# Reshaping a nanobody against archaeal VapC9

The target is VapC9, a PIN-like domain-containing protein from Archaea. Its binding site spans two helical stretches and their neighboring loops.

Target sequence: MNVVLDANALMMPFEYRLNLDLEIKRVLGNVNILVPSCILGELERLSRKRWEAKAALQLAKKYEMIEVEKLGDNGVLEAAKKLNAYVVTNDRAFARILKKEGIKVISMKQNHLVIEND

Starting nanobody (VHH): QVQLQESGGGLVQAGGSLRLSCAASGTTISNLNAGWYRQAPGKEREFVATIFYRDFTVYADSVKGRFTISRDNAKNTVYLQMNSLKPEDTAVYYCAVQYPSRRGEFYWGQGTQVTVSS

Predicted starting complex, target first:
Amino acid sequence: MNVVLDANALMMPFEYRLNLDLEIKRVLGNVNILVPSCILGELERLSRKRWEAKAALQLAKKYEMIEVEKLGDNGVLEAAKKLNAYVVTNDRAFARILKKEGIKVISMKQNHLVIEND
Amino acid sequence: QVQLQESGGGLVQAGGSLRLSCAASGTTISNLNAGWYRQAPGKEREFVATIFYRDFTVYADSVKGRFTISRDNAKNTVYLQMNSLKPEDTAVYYCAVQYPSRRGEFYWGQGTQVTVSS
Repeated sequence: MNVVLDANALMMPFEYRLNLDLEIKRVLGNVNILVPSCILGELERLSRKRWEAKAALQLAKKYEMIEVEKLGDNGVLEAAKKLNAYVVTNDRAFARILKKEGIKVISMKQNHLVIEND
Repeated sequence: QVQLQESGGGLVQAGGSLRLSCAASGTTISNLNAGWYRQAPGKEREFVATIFYRDFTVYADSVKGRFTISRDNAKNTVYLQMNSLKPEDTAVYYCAVQYPSRRGEFYWGQGTQVTVSS
């Protein structure tokens, strides 16, 4: 079972004081956690202004990278399809797109991760 | 209201050490992201170090291995231990704190001068 993180998910530990690994394990058990290649570039750009993005870049080294050709949300969607993975995101518009594509979504509520229903 | 008081600056010879302190009042430091910036004459303020939830730390490349950020929650204080100081470390050092979820909103101290003689 695989989980894909976007940039906002990698920043959650530093914006919301959430333990990302423990929360993913709590909702899904033992899974492979992956970061799409496009996300590192996005975090580098954000890190010029935001402390959370600087930390998220450093955290991302902990996880396996998956190479994708597309950028941004489309890159995350590409990774999720390749891996048949859950996606962690708080972006409501992106979550709706993922659900239309049959991809399962995990979001944050009250500093905890929850699996979203369809 | 958040108030930050830096101390520990001064004149030191190259190769020496200093410890800066930042005492916070009007807030609890354990609930914040905290960091140090510095500004040399004629230069823009630059990032030095941050400390996040569960003591996750990030450093500027120019100070890695020489500087250590830490905090003592019981004293409500953030520290910057500066070792192997170089003349290019000469600057006014500012303590900064940010509430999580308040992107780009910082509270700043008044600064403390560090001068490293060659």

One stretch of the target runs from Pro13 to Leu18, and the other includes Trp51, Glu52, Lys54, Ala55, Gln58 and Leu59. Numbering is sequential along each chain, with no antibody scheme, and residues belong to the binder unless assigned to the target. All structures and outcomes here are computed predictions, not measurements. Each mutant is built on and compared with the working design, the best so far.

## 1. Gly35Pro, Phe52Trp, Val58Gly

Q: Do Gly35Pro, Phe52Trp and Val58Gly make the binder less effective?

A: Yes, far less effective in the prediction. In CDR2, Phe52 lies against target Phe14, Trp51 and Ala55, and Val58 against target Lys54 and Ala55. Gly35 only grazes target Trp51. The mutant cannot be placed reliably, so the stiffer backbone, larger ring and missing side chain all remain suspects.

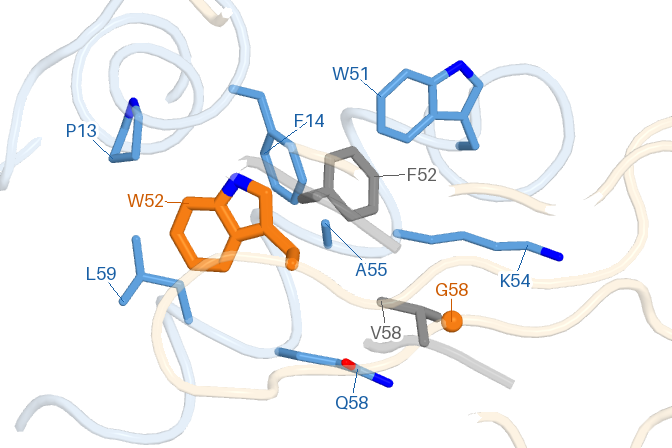
Phe52Trp and Val58Gly near target Phe14, Trp51 and Lys54, with old side chains gray, new ones orange and target residues blue. In every panel, a dashed line is a polar contact in that particular model; the text counts only contacts that most of the models share.

## 2. Phe106Leu

Q: Does the Phe106Leu mutant bind less or more avidly than the working design?

A: More avidly, as modelled. Both side chains at this CDR3 position rest against target Trp51, so the contacts do not explain the gain, though the smaller leucine may fit more comfortably. This becomes the working design.

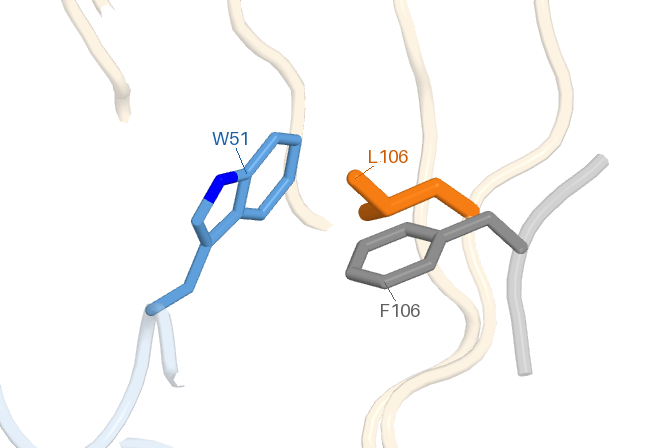
Phe106Leu beside target Trp51.

## 3. Gln98Ser, Pro100Leu, Arg103Pro

Q: What is the verdict on Gln98Ser, Pro100Leu and Arg103Pro?

A: Favorable: stronger predicted binding. Position 98 stays against target Trp51 and now hydrogen-bonds to it instead of target Glu52, while Tyr37 loses its hydrogen bond to that tryptophan. Leu100 keeps proline's contact with target Glu15, which Pro103 also meets, whereas Arg103 only brushed target Glu52. Phe52 gains contact with target Glu52. CDR3 may sit more snugly, though no single replacement can take the credit. All three carry forward.

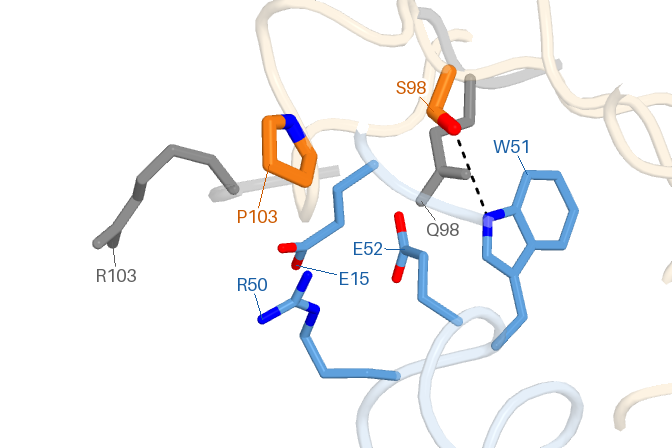
Arg103Pro and Gln98Ser with target Glu15, Arg50, Trp51 and Glu52.

## 4. Phe52Ser

Q: Gain, loss or no change from Phe52Ser?

A: A large predicted loss. Phenylalanine spans target Phe14, Trp51, Glu52 and Ala55, while serine scarcely reaches the first of these. Tyr37 and Ala96 also part from target Trp51. New hydrogen bonds from Tyr53 and a salt bridge from Asp61 to target Lys54 do not compensate, probably because small, polar serine leaves a hydrophobic gap.

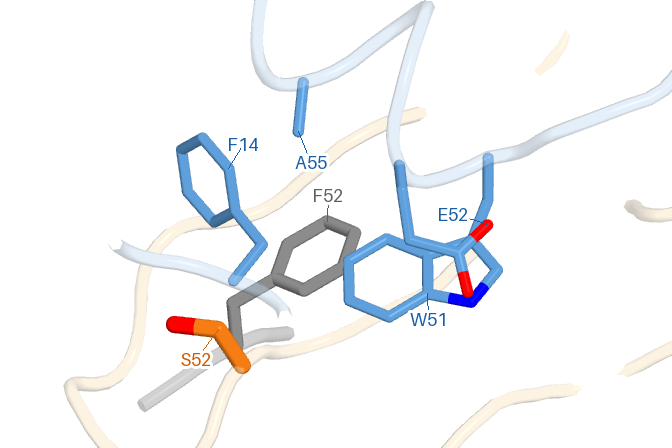
Phe52Ser among target Phe14, Trp51, Glu52 and Ala55.

## 5. Pro103Leu, Leu106Ile

Q: Would you expect Pro103Leu and Leu106Ile to loosen the binder's hold?

A: Yes, the modelled hold loosens. Pro103 met target Glu15 and Leu106 met target Trp51, but neither successor keeps a lasting contact, although Ser101 gains a backbone hydrogen bond with target Glu15. Both positions stay nonpolar, which suggests that shape matters here.

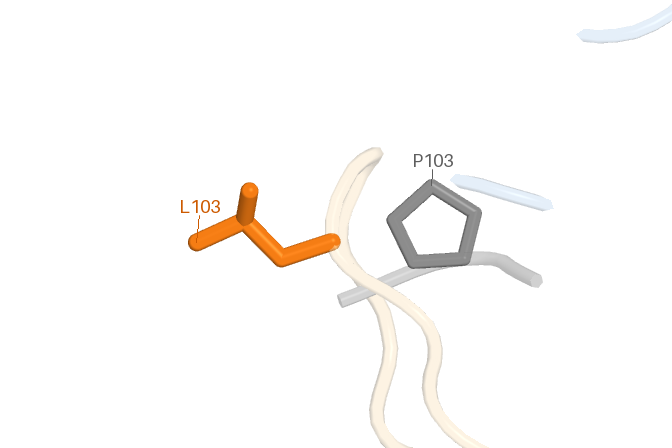
Pro103Leu, with the old binder laid onto the new pose and no target residue near enough to draw.

## 6. Arg54Tyr, Leu100Gly

Q: Do Arg54Tyr and Leu100Gly render the binder less effective?

A: Yes, predicted binding is much weaker. Arg54 only skims target Asn19, and tyrosine finds no steady partner. Glycine gives up most of leucine's contact with target Glu15. Lost packing and a floppier CDR3 could be responsible, but the two replacements are not separated.

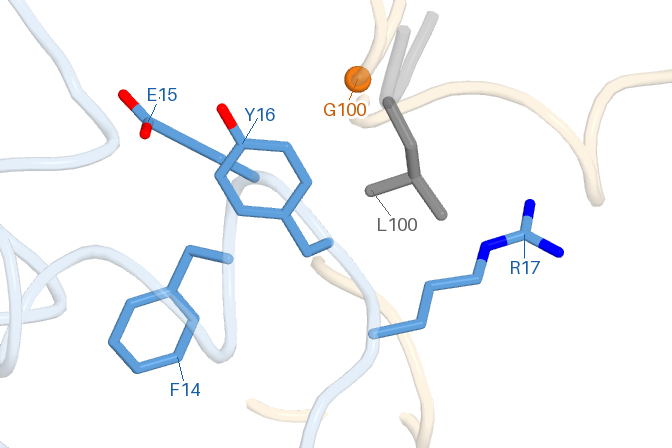
Leu100Gly near target Phe14, Glu15, Tyr16 and Arg17.

## 7. Asn31Asp, Phe52Tyr, Tyr53Trp

Q: With Asn31Asp, Phe52Tyr and Tyr53Trp, is binding less or more avid?

A: Far less avid, by prediction. Asp31 turns a hydrogen bond with target Arg17 into a salt bridge, and Trp53 reaches beyond that arginine to target Leu18 and Asn19. Tyr52 hydrogen-bonds to the backbone of target Trp51 but loses target Glu52. These mostly richer contacts do not explain the decline; burying a hydroxyl at 52 is one possible cost.

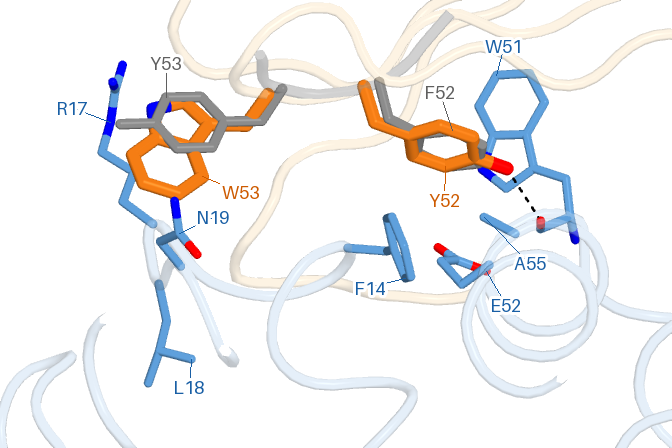
Phe52Tyr and Tyr53Trp with target Phe14, Arg17, Leu18 and Trp51.

## 8. Phe52Leu, Tyr53Phe, Phe56Leu

Q: How does binding fare with Phe52Leu, Tyr53Phe and Phe56Leu?

A: Unfavorably: it is computed to be much weaker. The binder shifts, leaving Leu52 on target Pro13 and Phe14. Position 56 trades target Phe14, Ala55, Gln58 and Leu59 for target Pro13, and Thr57 loses its backbone hydrogen bond to target Gln58. Phe53 keeps target Arg17 and adds Leu18. The leucines may lack the broad faces needed to bridge the two helices.

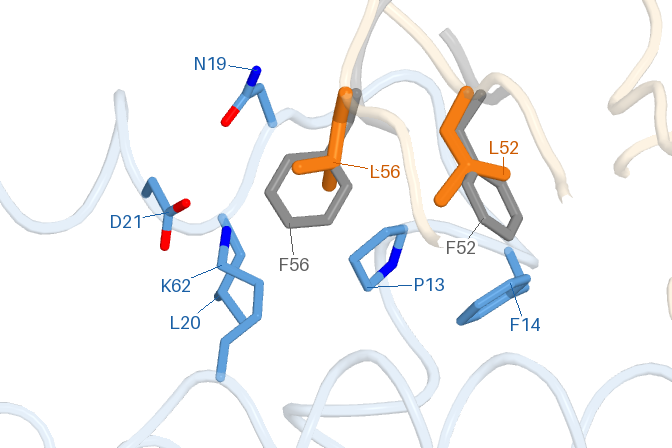
Phe56Leu and Phe52Leu near target Pro13 and Phe14, with the old binder laid onto the new pose.

## 9. Arg54Tyr, Val97Thr, Gly104Asn

Q: Do Arg54Tyr, Val97Thr and Gly104Asn bring gain, loss or no change?

A: A large computed loss. Beforehand, Arg54 and Val97 lightly touch target Asn19 and Trp51 respectively, and the Gly104 backbone hydrogen-bonds to target Glu52. That bond may rely on glycine's flexibility, but without a dependable pose for the mutant the cause stays open.

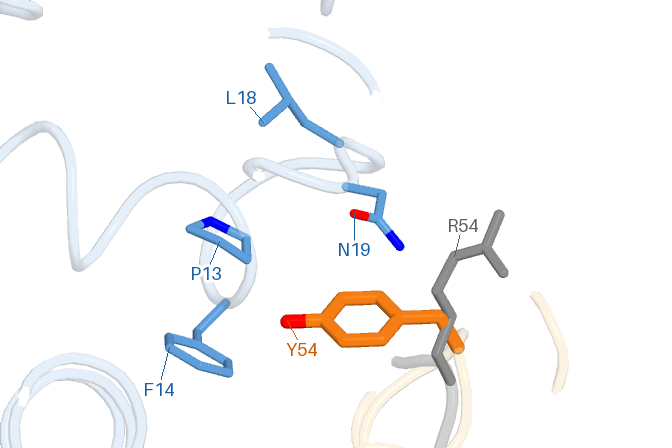
Arg54Tyr near target Pro13, Phe14, Leu18 and Asn19.

## 10. Ala34Pro

Q: Is Ala34Pro likely to loosen the hold on the target?

A: Yes, the predicted hold loosens greatly. Ala34 hardly touches target Trp51, yet the mutant has no trustworthy placement. Proline restricts the backbone and removes an amide hydrogen, so it may distort the strand that supports Asn33 against the target.

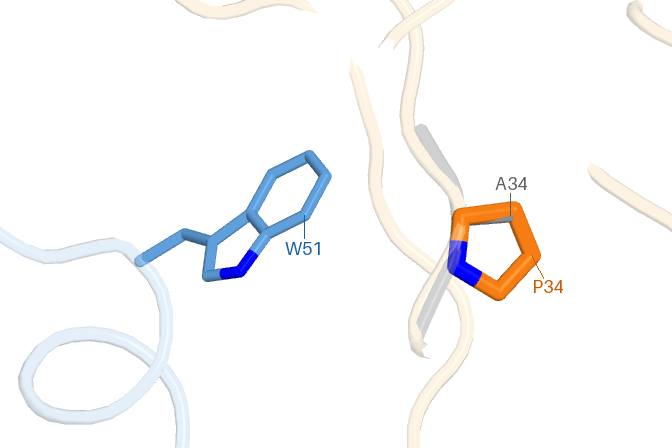
Ala34Pro near target Trp51, with the mutant laid onto the earlier design's pose.

## 11. Phe56Asp

Q: Does Phe56Asp make the binder less effective?

A: Yes, less effective as modelled. Aspartate keeps target Phe14 but loses target Ala55, Gln58 and Leu59, and new hydrogen bonds from Tyr53 to the target backbone do not make up the difference. A short, charged side chain probably suits this largely nonpolar patch poorly.

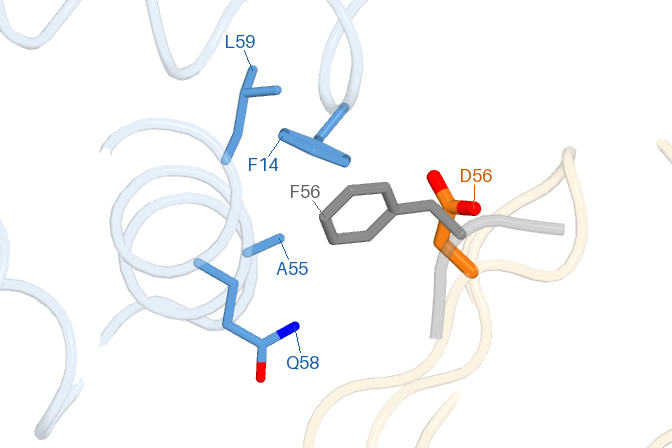
Phe56Asp with target Phe14, Ala55, Gln58 and Leu59.

## 12. Phe52Ala, Ser98Phe

Q: Does the mutant with Phe52Ala and Ser98Phe bind less or more avidly?

A: Much less avidly, the prediction says, and no reliable pose emerges. Alanine removes the ring lying against target Phe14 and Trp51. Phenylalanine at 98 cannot supply serine's hydrogen bond to that tryptophan and may crowd it. Either change could contribute.

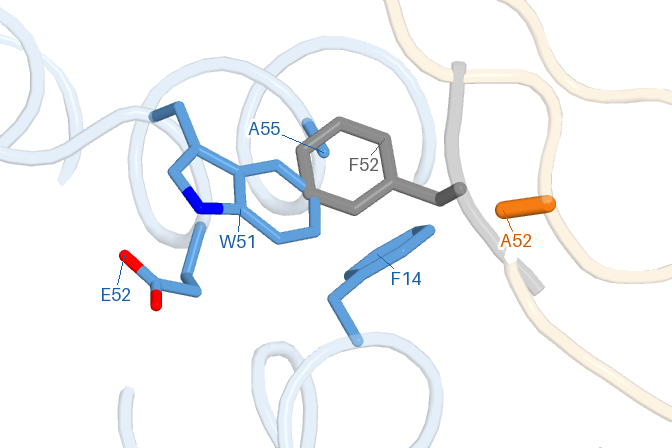
Phe52Ala among target Phe14, Trp51, Glu52 and Ala55.

## 13. Asn31Leu, Arg54Asn

Q: What is the binding verdict on Asn31Leu and Arg54Asn?

A: Favorable: binding is predicted to strengthen. Positions 30 and 31 lose their hydrogen bonds to target Arg17. However, Asn54 hydrogen-bonds to the backbone of target Pro13, where arginine merely grazed target Asn19. Tyr53 also bonds to that backbone and settles against target Pro13 and Phe14. A closer CDR2 fit may explain the pair's gain. Both replacements join the working design.

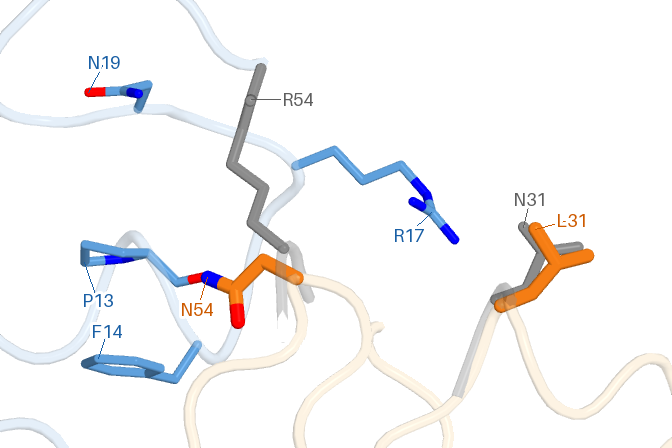
Arg54Asn and Asn31Leu with target Pro13, Phe14, Arg17 and Asn19.

## 14. Gly35Arg, Phe56Leu

Q: Gain, loss or no change from Gly35Arg with Phe56Leu?

A: A large modelled loss, with the pose left uncertain. Arginine may not fit where glycine sits at the edge of target Trp51, and leucine may cover target Phe14, Ala55, Gln58 and Leu59 less fully than the ring does.

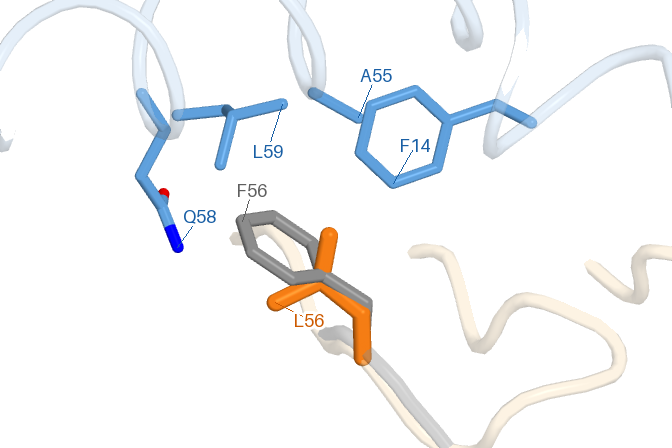
Phe56Leu near target Phe14, Ala55, Gln58 and Leu59, with the mutant laid onto the earlier design's pose.

## 15. Phe52Ala, Asn54Trp

Q: Would you expect Phe52Ala and Asn54Trp to loosen the grip?

A: Yes, the predicted grip is far weaker. Trp54 retains the hydrogen bond to target Pro13 and adds packing there and on target Phe14. But Ala52 loses target Trp51, Glu52 and Ala55, and Tyr37 leaves target Trp51. A new ring at the rim apparently cannot replace the central one.

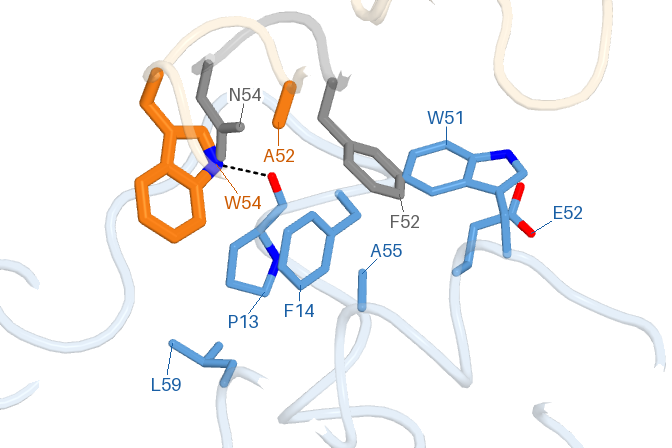
Phe52Ala and Asn54Trp with target Pro13, Phe14, Trp51 and Ala55.

## 16. Tyr53Trp

Q: Does Tyr53Trp render the binder less effective?

A: No, it is predicted to be about equally effective. Tyrosine hydrogen-bonds to the backbones of target Pro13, Tyr16 and Leu18, and tryptophan keeps only the first of these bonds. It stays against target Arg17 while trading packing on target Pro13 and Phe14 for Tyr16. Its broader ring may offset the lost bonds. The working design keeps tyrosine.

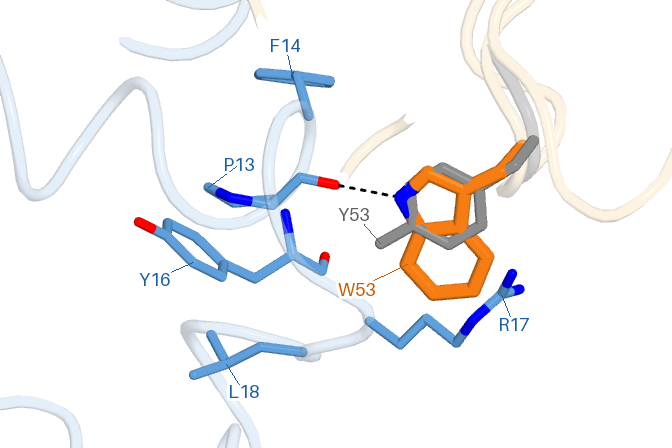
Tyr53Trp beside target Pro13, Tyr16, Arg17 and Leu18.

## 17. Asn33Arg, Leu100Met

Q: Is binding less or more avid after Asn33Arg and Leu100Met?

A: Far less avid, as computed. Asn33 hydrogen-bonds to the backbone of target Phe14 and touches target Trp51, while Leu100 lines target Glu15, Tyr16 and Arg17. Arginine may be too long for asparagine's niche, but the mutant yields no credible pose to check.

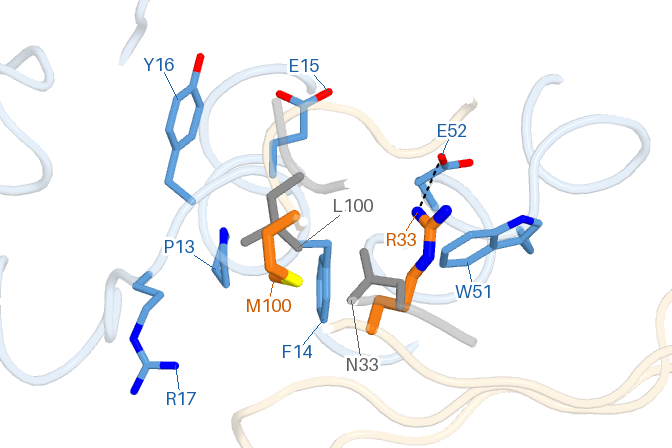
Leu100Met and Asn33Arg near target Phe14, Glu15, Arg17 and Trp51.

## 18. Gly35Ala, Val97Arg, Pro103Leu

Q: What is the verdict on Gly35Ala, Val97Arg and Pro103Leu?

A: Unfavorable: much weaker predicted binding. Ala35 meets target Trp51 more fully than glycine and Tyr37 regains its hydrogen bond there, but Phe47 and Thr50 lose that ring. Arg97, like valine, only skims it. Asn33 loses its bond to target Phe14, and position 103 leaves target Glu15. The added methyl may upset the fit, though its effect is not isolated.

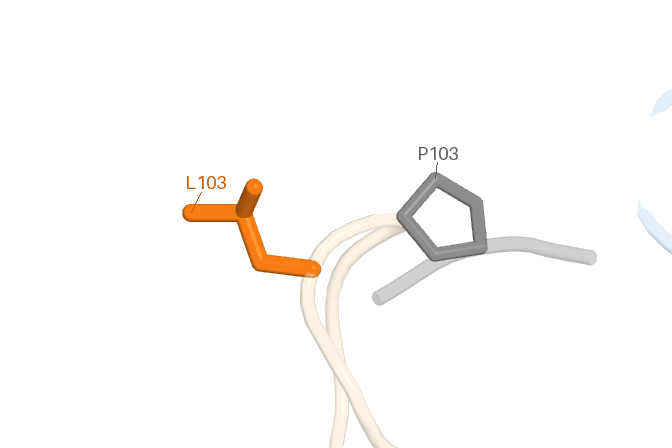
Pro103Leu, with the old binder laid onto the new pose and no target residue within drawing distance.

## The resulting design

The best design is mutant 13, carrying Asn31Leu, Arg54Asn, Gln98Ser, Pro100Leu, Arg103Pro and Phe106Leu. It is predicted to bind far better than the start, with a confidently modelled interface.

Final sequence: QVQLQESGGGLVQAGGSLRLSCAASGTTISLLNAGWYRQAPGKEREFVATIFYNDFTVYADSVKGRFTISRDNAKNTVYLQMNSLKPEDTAVYYCAVSYLSRPGELYWGQGTQVTVSS

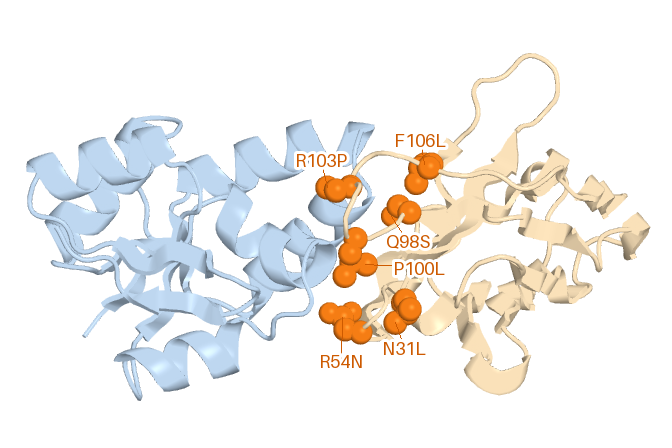
The whole final complex, with the target pale blue, the binder pale orange and side chains that differ from the start as orange spheres.

## What this target wants

The predictions favor phenylalanine at binder positions 52 and 56, bridging target Phe14 and the helix around target Ala55. They also favor surrounding target Trp51 with binder Asn33, Tyr37, Phe47, Thr50, Ala96, Ser98 and Leu106, where leucine does better than phenylalanine.

Along target Pro13 to Leu18, position 53 accepts tyrosine or tryptophan, both aromatic hydrogen-bond donors. Polar Asn54 bonds to the target backbone, and nonpolar Leu100 and Pro103 cover target Glu15, although these three are supported only in combinations.

The predictions argue against small polar residues at 52 or 56 and proline at 34. Less directly, they discourage enlarging Asn33 or Gly35, or putting leucine at 103. Extra hydrogen bonds and salt bridges at the rim do not rescue modelled binding once the central aromatic packing is lost.